The target is the preprotein translocase subunit SecB from Planococcaceae. Its site is an exposed beta-strand edge with helices alongside, where a 70-residue minibinder can pair a strand of its own.

Target sequence: MKDPVIKFKGYSIQQMIYQKVDSKEGSPSSKLNLSCGISEDMKFGKIIITVEFINSEVQILLTVEGLFDVKGVESKESIEEFLTVNGTAIVYPYVRSIMSMVSSLDSNNAIILPTINTTNFID

Starting binder: MTAKEVYEELKEKYKDNPNFKLFLREYGGKEYVIAKFKEVKDGWKEVNYIFRAEPEEVKEAVEEVVKALN

Predicted starting complex, target first:
């Protein structure tokens, strides 16, 4: 493949909150939401990843958006598959890097998100 | 509850809901339930995926989304 179906245009941090928690709950919690969007004209794609991590010391909320140009004429189903698999594979490592970097600035609280297999999102 | 048990429960409970699809996947030797839902908003056609560390949390998130869609 010389010309990919999607072209990554960059990412931006939509929200980042790092907050110390005086928590009595104490239970770790992590949430991840992935949104894969295609514009109505099918010329643009986006990946939005929202991560919330809570433990007894910290709450972190991070939302990252990646933007893509859609290239060529492909079926909508094919574009959705490329965006879900390849688009997420491009954006998620930035989310991992940001989480690791931010948490490591606090001397006792390095956090590393797990890897994911983006092919798990398709039928 | 295990991921498989949550998957089977949600699949049956929402089997007639066209907005949702449930997946049972294995990763790193551990099973996970993943919820997928579609929506159209603000000129975008979106596919959303919900991941949680615990299967019960996926159940909570799905039920919240279902209420918000009504």

All structures and binding outcomes here are computed, and none has been measured.

The binder's third strand makes backbone hydrogen bonds from K45, V47, Y49 and F51 to target I38, C36, L34 and L32, respectively. At one end, binder W44 lies against target residues 37 to 39 and 44 to 46. At the other, binder R52 reaches from a loop to target K31, L32 and N33. Every replacement is in the binder, and each design is compared with its parent, the best design so far.

The first design changes Y to N at position 49, F to L at position 51 and R to Q at position 52, and it underperforms in silico. Positions 49 and 51 lose their packing and backbone bonds to target L34 and L32, and Q52 pairs with L32 instead. Binder V47 also loses its bond to target C36, suggesting that the strand has slipped.

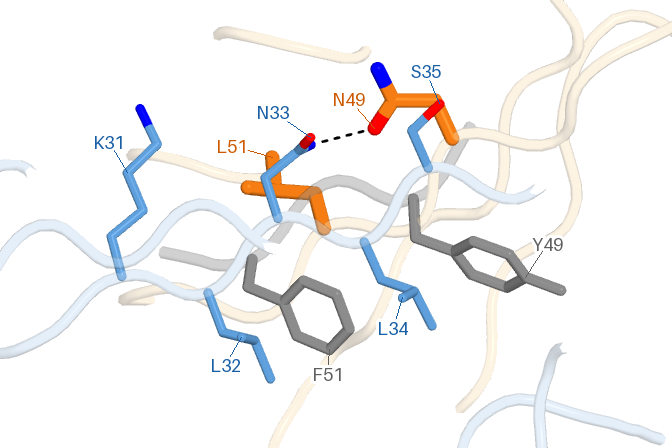
Y to N at position 49 and F to L at position 51 near target K31 to S35, with the old binder laid onto the new pose (old side chains gray, new orange, target blue). Each close-up shows one of several predicted models, with close polar atoms joined by dashes; the discussion ignores those that don't recur across predictions.

Changing F to L at position 23, K to S at position 45 and R to W at position 52 leaves computed binding about level. S45 swaps a like-charge approach to target K76 for a hydrogen bond, and L23 meets target F121. W52, however, gives up the arginine's hydrogen bonds and only grazes the target. Gains and losses may cancel, and the parent stays.

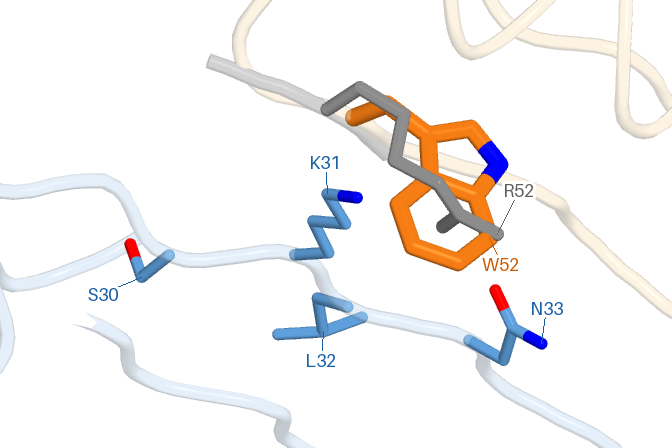
R to W at position 52, beside target S30 to N33.

The calculation is similarly indifferent to R to L at position 25, E to S at position 46 and F to Y at position 51. L25, on the first strand, reaches target N120, while S46 forfeits the salt bridge to target K46. Y51 holds target L32 as the phenylalanine does.

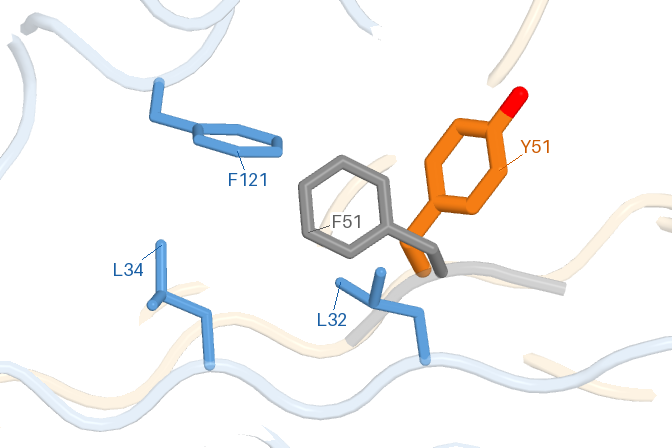
F to Y at position 51, with target L32, L34 and F121.

With F to V at position 51, R to S at position 52 and A to Y at position 53, computed binding goes down. V51 stays paired with target L32, and Y53 meets target P114. S52 bonds to the backbone of target S30 but lacks the arginine's bonds to target L32 and N33, one possible cause.

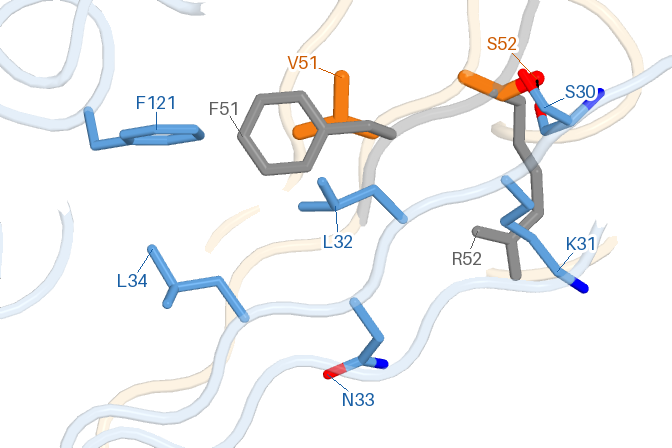
F to V at position 51 and R to S at position 52, near target S30 to L34 and F121.

A design with W to V at position 44 and A to Y at position 53 is strongly disfavored by the calculation. No reliable placement of the binder emerges. Valine cannot cover the surface that the broad indole does, and Y53 has already appeared in a design that docks, so losing W44 is the likelier cause.

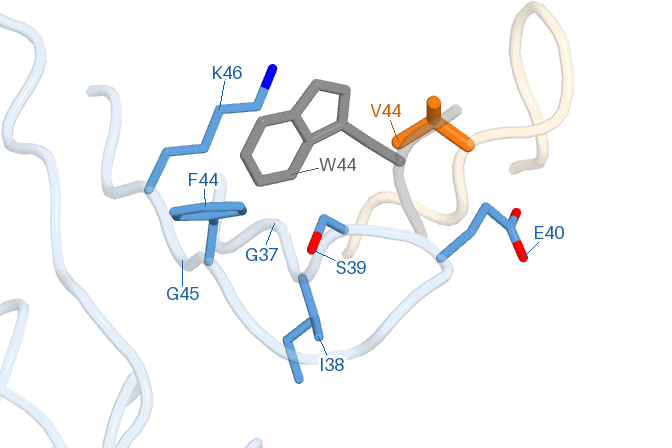
W to V at position 44, laid onto the parent's pose, with target G37 to E40 and F44 to K46.

Combining K to Y at position 21, Y to L at position 27 and K to P at position 45 is predicted to destabilize the complex severely. Again the binding mode is uncertain. The parent's K21 and Y27 have no lasting target contacts, whereas K45 pairs with target I38. Proline lacks an amide hydrogen and fits strands poorly, so it plausibly breaks that pairing.

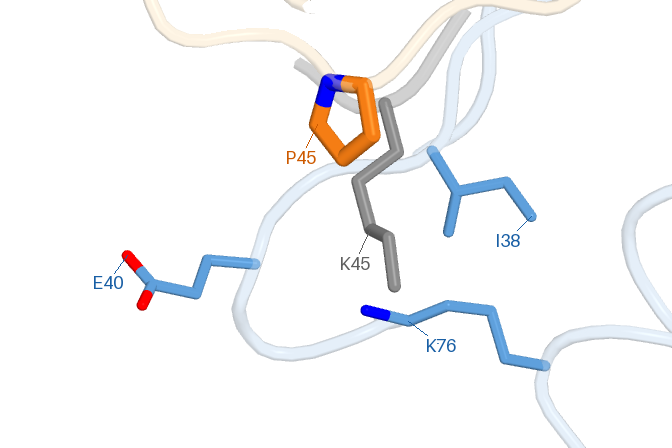
K to P at position 45, with target I38, E40 and K76.

The set R to I at position 25, K to L at position 45 and F to Y at position 51 is computed to be unfavorable. I25 rests against target N120, L45 touches target K76, and positions 45 and 51 keep their backbone bonds. Binder R52 now sits near the like charge of target K31, but the contacts otherwise offer little explanation.

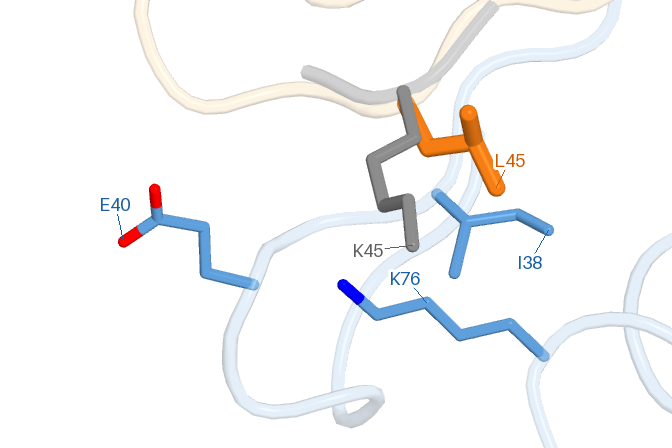
K to L at position 45, near target I38, E40 and K76.

Next come F to I at position 23, K to Y at position 45 and Y to K at position 49, which together match the parent in silico. Y45 lies against target I38 and K76. K49 stays paired with target L34 and adds a salt bridge to target E80 and a hydrogen bond to target T84, while I23 only brushes the target's C-terminus. The added contacts bring no net predicted gain.

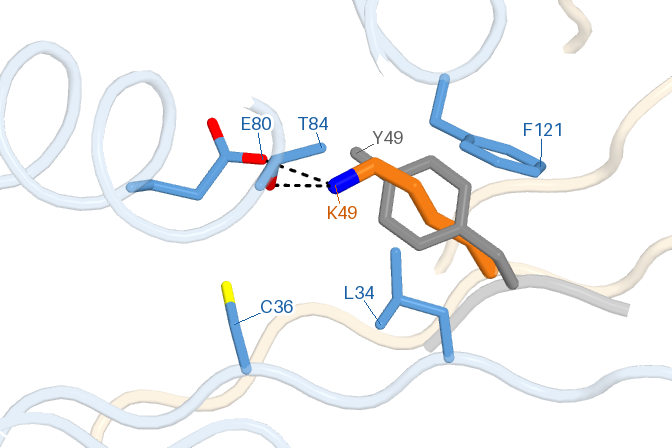
Y to K at position 49, among target L34, C36, E80, T84 and F121.

Changing Y to F at position 27, K to A at position 36 and R to K at position 52 lowers computed binding. The first two positions have little target contact. K52 keeps the charge and the packing against target K31 but loses the bonds to target L32 and N33, which suggests that charge alone cannot stand in for arginine's branched donor group.

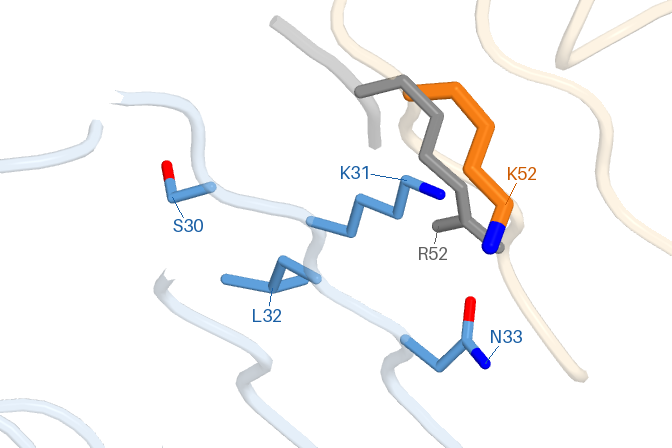
R to K at position 52, beside target S30 to N33.

The design with K to S at position 45, F to Y at position 51 and A to R at position 53 outperforms the parent in silico and takes its place. S45 hydrogen-bonds to target K76, removing a likely repulsion. Y51 extends its packing from target L32 to I116 and F121, and binder F23 gains target F121 and I122. R53 finds no lasting partner. S45 and Y51 have each appeared before without a gain, so no single replacement earns the credit.

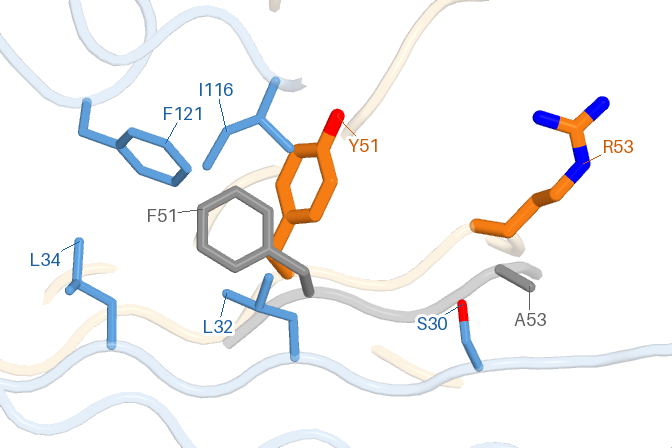
F to Y at position 51 and A to R at position 53, with target S30, L32, L34, I116 and F121.

On this parent, E to L at position 26 and R to V at position 52 send computed binding sharply down. Position 26 hardly engages the target in either form. V52 still touches target K31, but its side chain cannot hydrogen-bond to target L32 or N33, probably the larger loss. Binder F23 also leaves target F121.

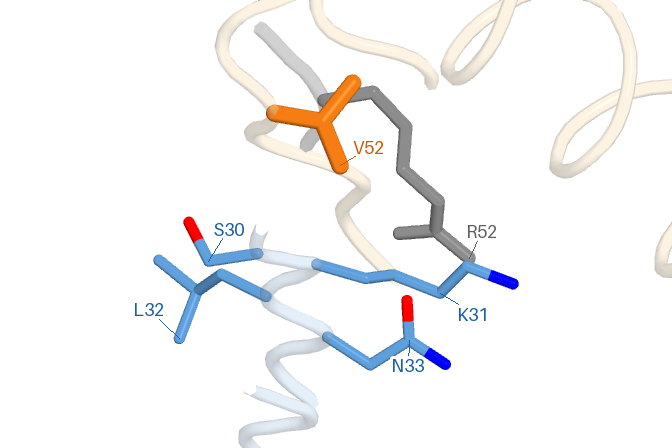
R to V at position 52, beside target S30 to N33.

The first-strand replacements K to A at position 21, F to W at position 23 and Y to I at position 27 are computed to be highly unfavorable. In the current parent, K21 forms a salt bridge with target D123, and Y27 bonds to target T115 and lies along I116 and N117. These contacts vanish, as does the packing of binder I34 against target N120 and F121. New contacts from W23 and I27 to target N120 apparently cannot compensate.

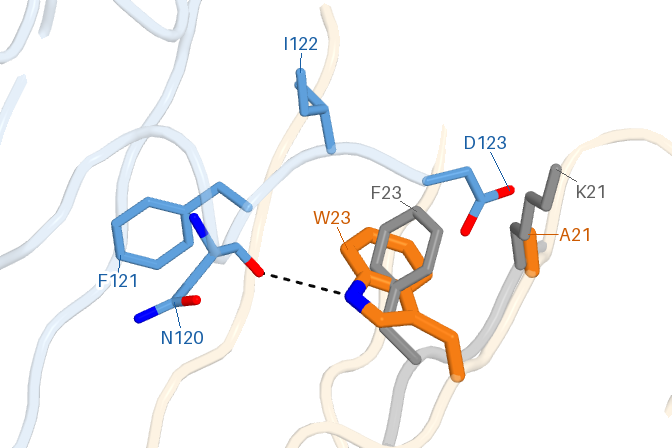
F to W at position 23 and K to A at position 21, with target N120 to D123.

Pairing F to Y at position 37 with R to W at position 52 is favored by the calculation, and both are carried forward. Y37 has no regular target contact. W52 spreads over target S30, K31, L32, Y92, P114 and I116, while binder R53 takes over the hydrogen bonds to target L32 and N33. That handover may explain the contrast with the earlier W52 design, which has only alanine at position 53.

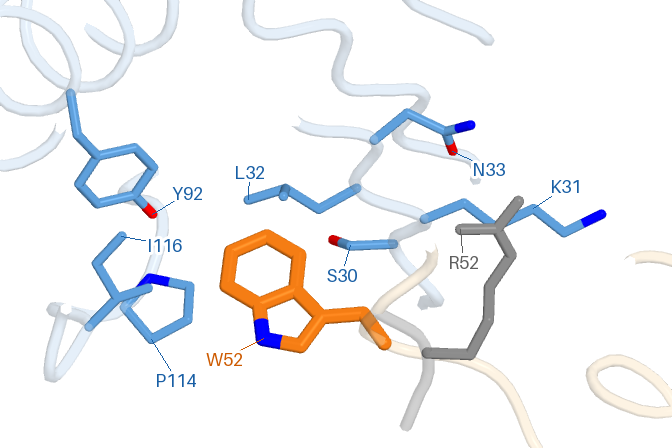
R to W at position 52, with target S30 to N33, Y92, P114 and I116.

Together, F to L at position 20, E to F at position 46 and V to I at position 58 are predicted to stabilize the complex, and this design becomes the parent. F46 trades the salt bridge with target K46 for packing across target S35, C36, G37, K46 and I48, where the glycine plausibly leaves room for a flat ring. Binder E57 gains a salt bridge to target K31. L20 and I58 have no sustained target contact but may contribute through the fold.

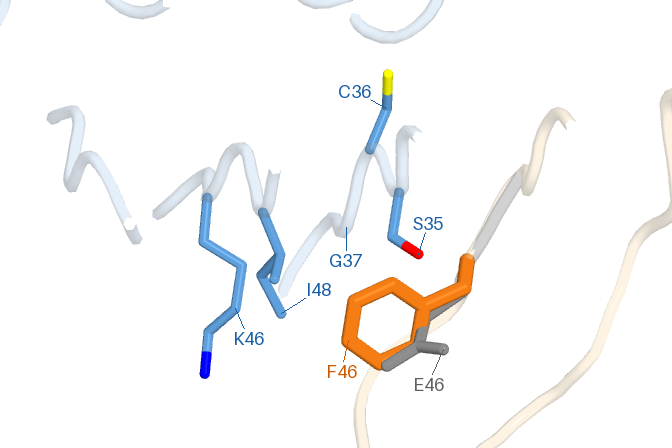
E to F at position 46, over target S35, C36, G37, K46 and I48.

With S to E at position 45 and E to R at position 57, the design underperforms by a wide margin in silico. E45 gains a salt bridge to target K76, but R57, on the second helix, loses the one to target K31. Binder Y27, Y51 and W52 also shed contacts with target P114, F121 and L32, respectively. The charge reversal may unsettle this end of the interface, though it is not tested alone.

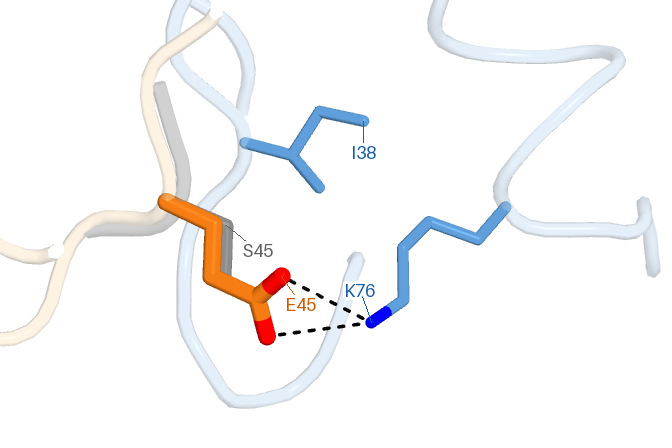
S to E at position 45, with target I38 and K76.

After K to Q at position 21, E to H at position 26 and I to V at position 50, computed binding is essentially unchanged. Positions 26 and 50 remain peripheral. Q21 gives up the salt bridge to target D123, perhaps offset by new hydrogen bonds from binder Y27 to target T115. The parent is kept.

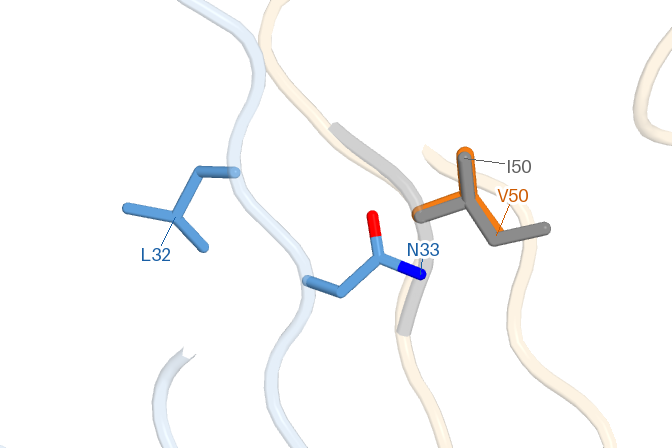
I to V at position 50, near target L32 and N33.

Changing S to D at position 45 and V to A at position 47 is computed to be about neutral and is not carried forward. D45 turns the hydrogen bond with target K76 into a salt bridge, and A47 keeps the valine's contacts with target C36 and E80. The bridge from binder E57 to target K31 is lost, which may cancel any gain.

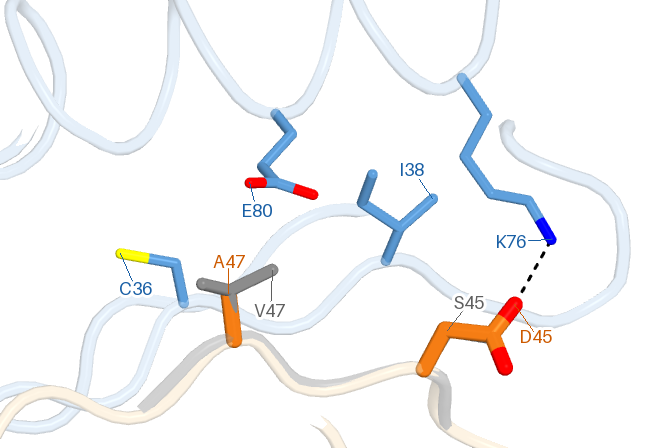
S to D at position 45 and V to A at position 47, with target C36, I38, K76 and E80.

The best design overall therefore carries L20, Y37, S45, F46, Y51, W52, R53 and I58. It far outperforms the starting binder in silico, and its interface is predicted with confidence.

Final binder: MTAKEVYEELKEKYKDNPNLKLFLREYGGKEYVIAKYKEVKDGWSFVNYIYWREPEEIKEAVEEVVKALN

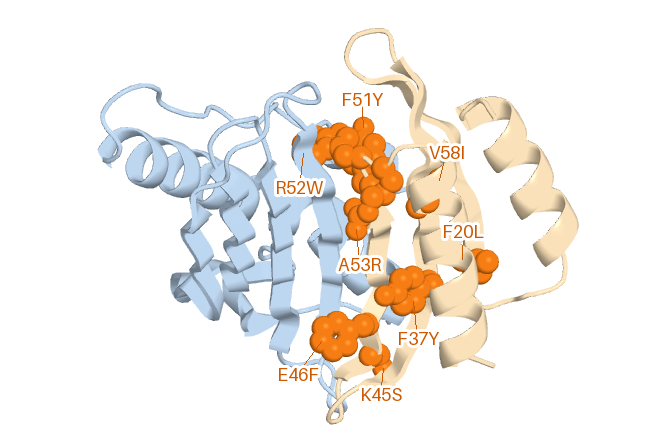
The final complex, with the target pale blue, the binder pale orange and side chains that differ from the start as orange spheres.

The predictions favor a binder whose positions 45, 47, 49 and 51 pair with target I38, C36, L34 and L32, with aromatic side chains along that strand. Binder W44 and F46 cover the sheet around target G37, Y49 and Y51 join target L34 and L32 to F121, and W52 reaches target P114 and I116. An arginine at binder position 52 or 53, bonding to target L32 and N33, is present in every parent. Serine or aspartate at position 45 suits target K76, and glutamate at position 57 suits target K31. The binder's first strand, through K21, F23, R25 and Y27, adds contact with the target's C-terminal stretch.

The calculation disfavors designs that shrink binder W44, put proline in the pairing strand, shift its register, lack the loop arginine, remove several first-strand contacts at once or make position 57 positive. An added salt bridge does not guarantee better computed binding. Because the replacements all come in groups, these preferences for individual positions remain inferences.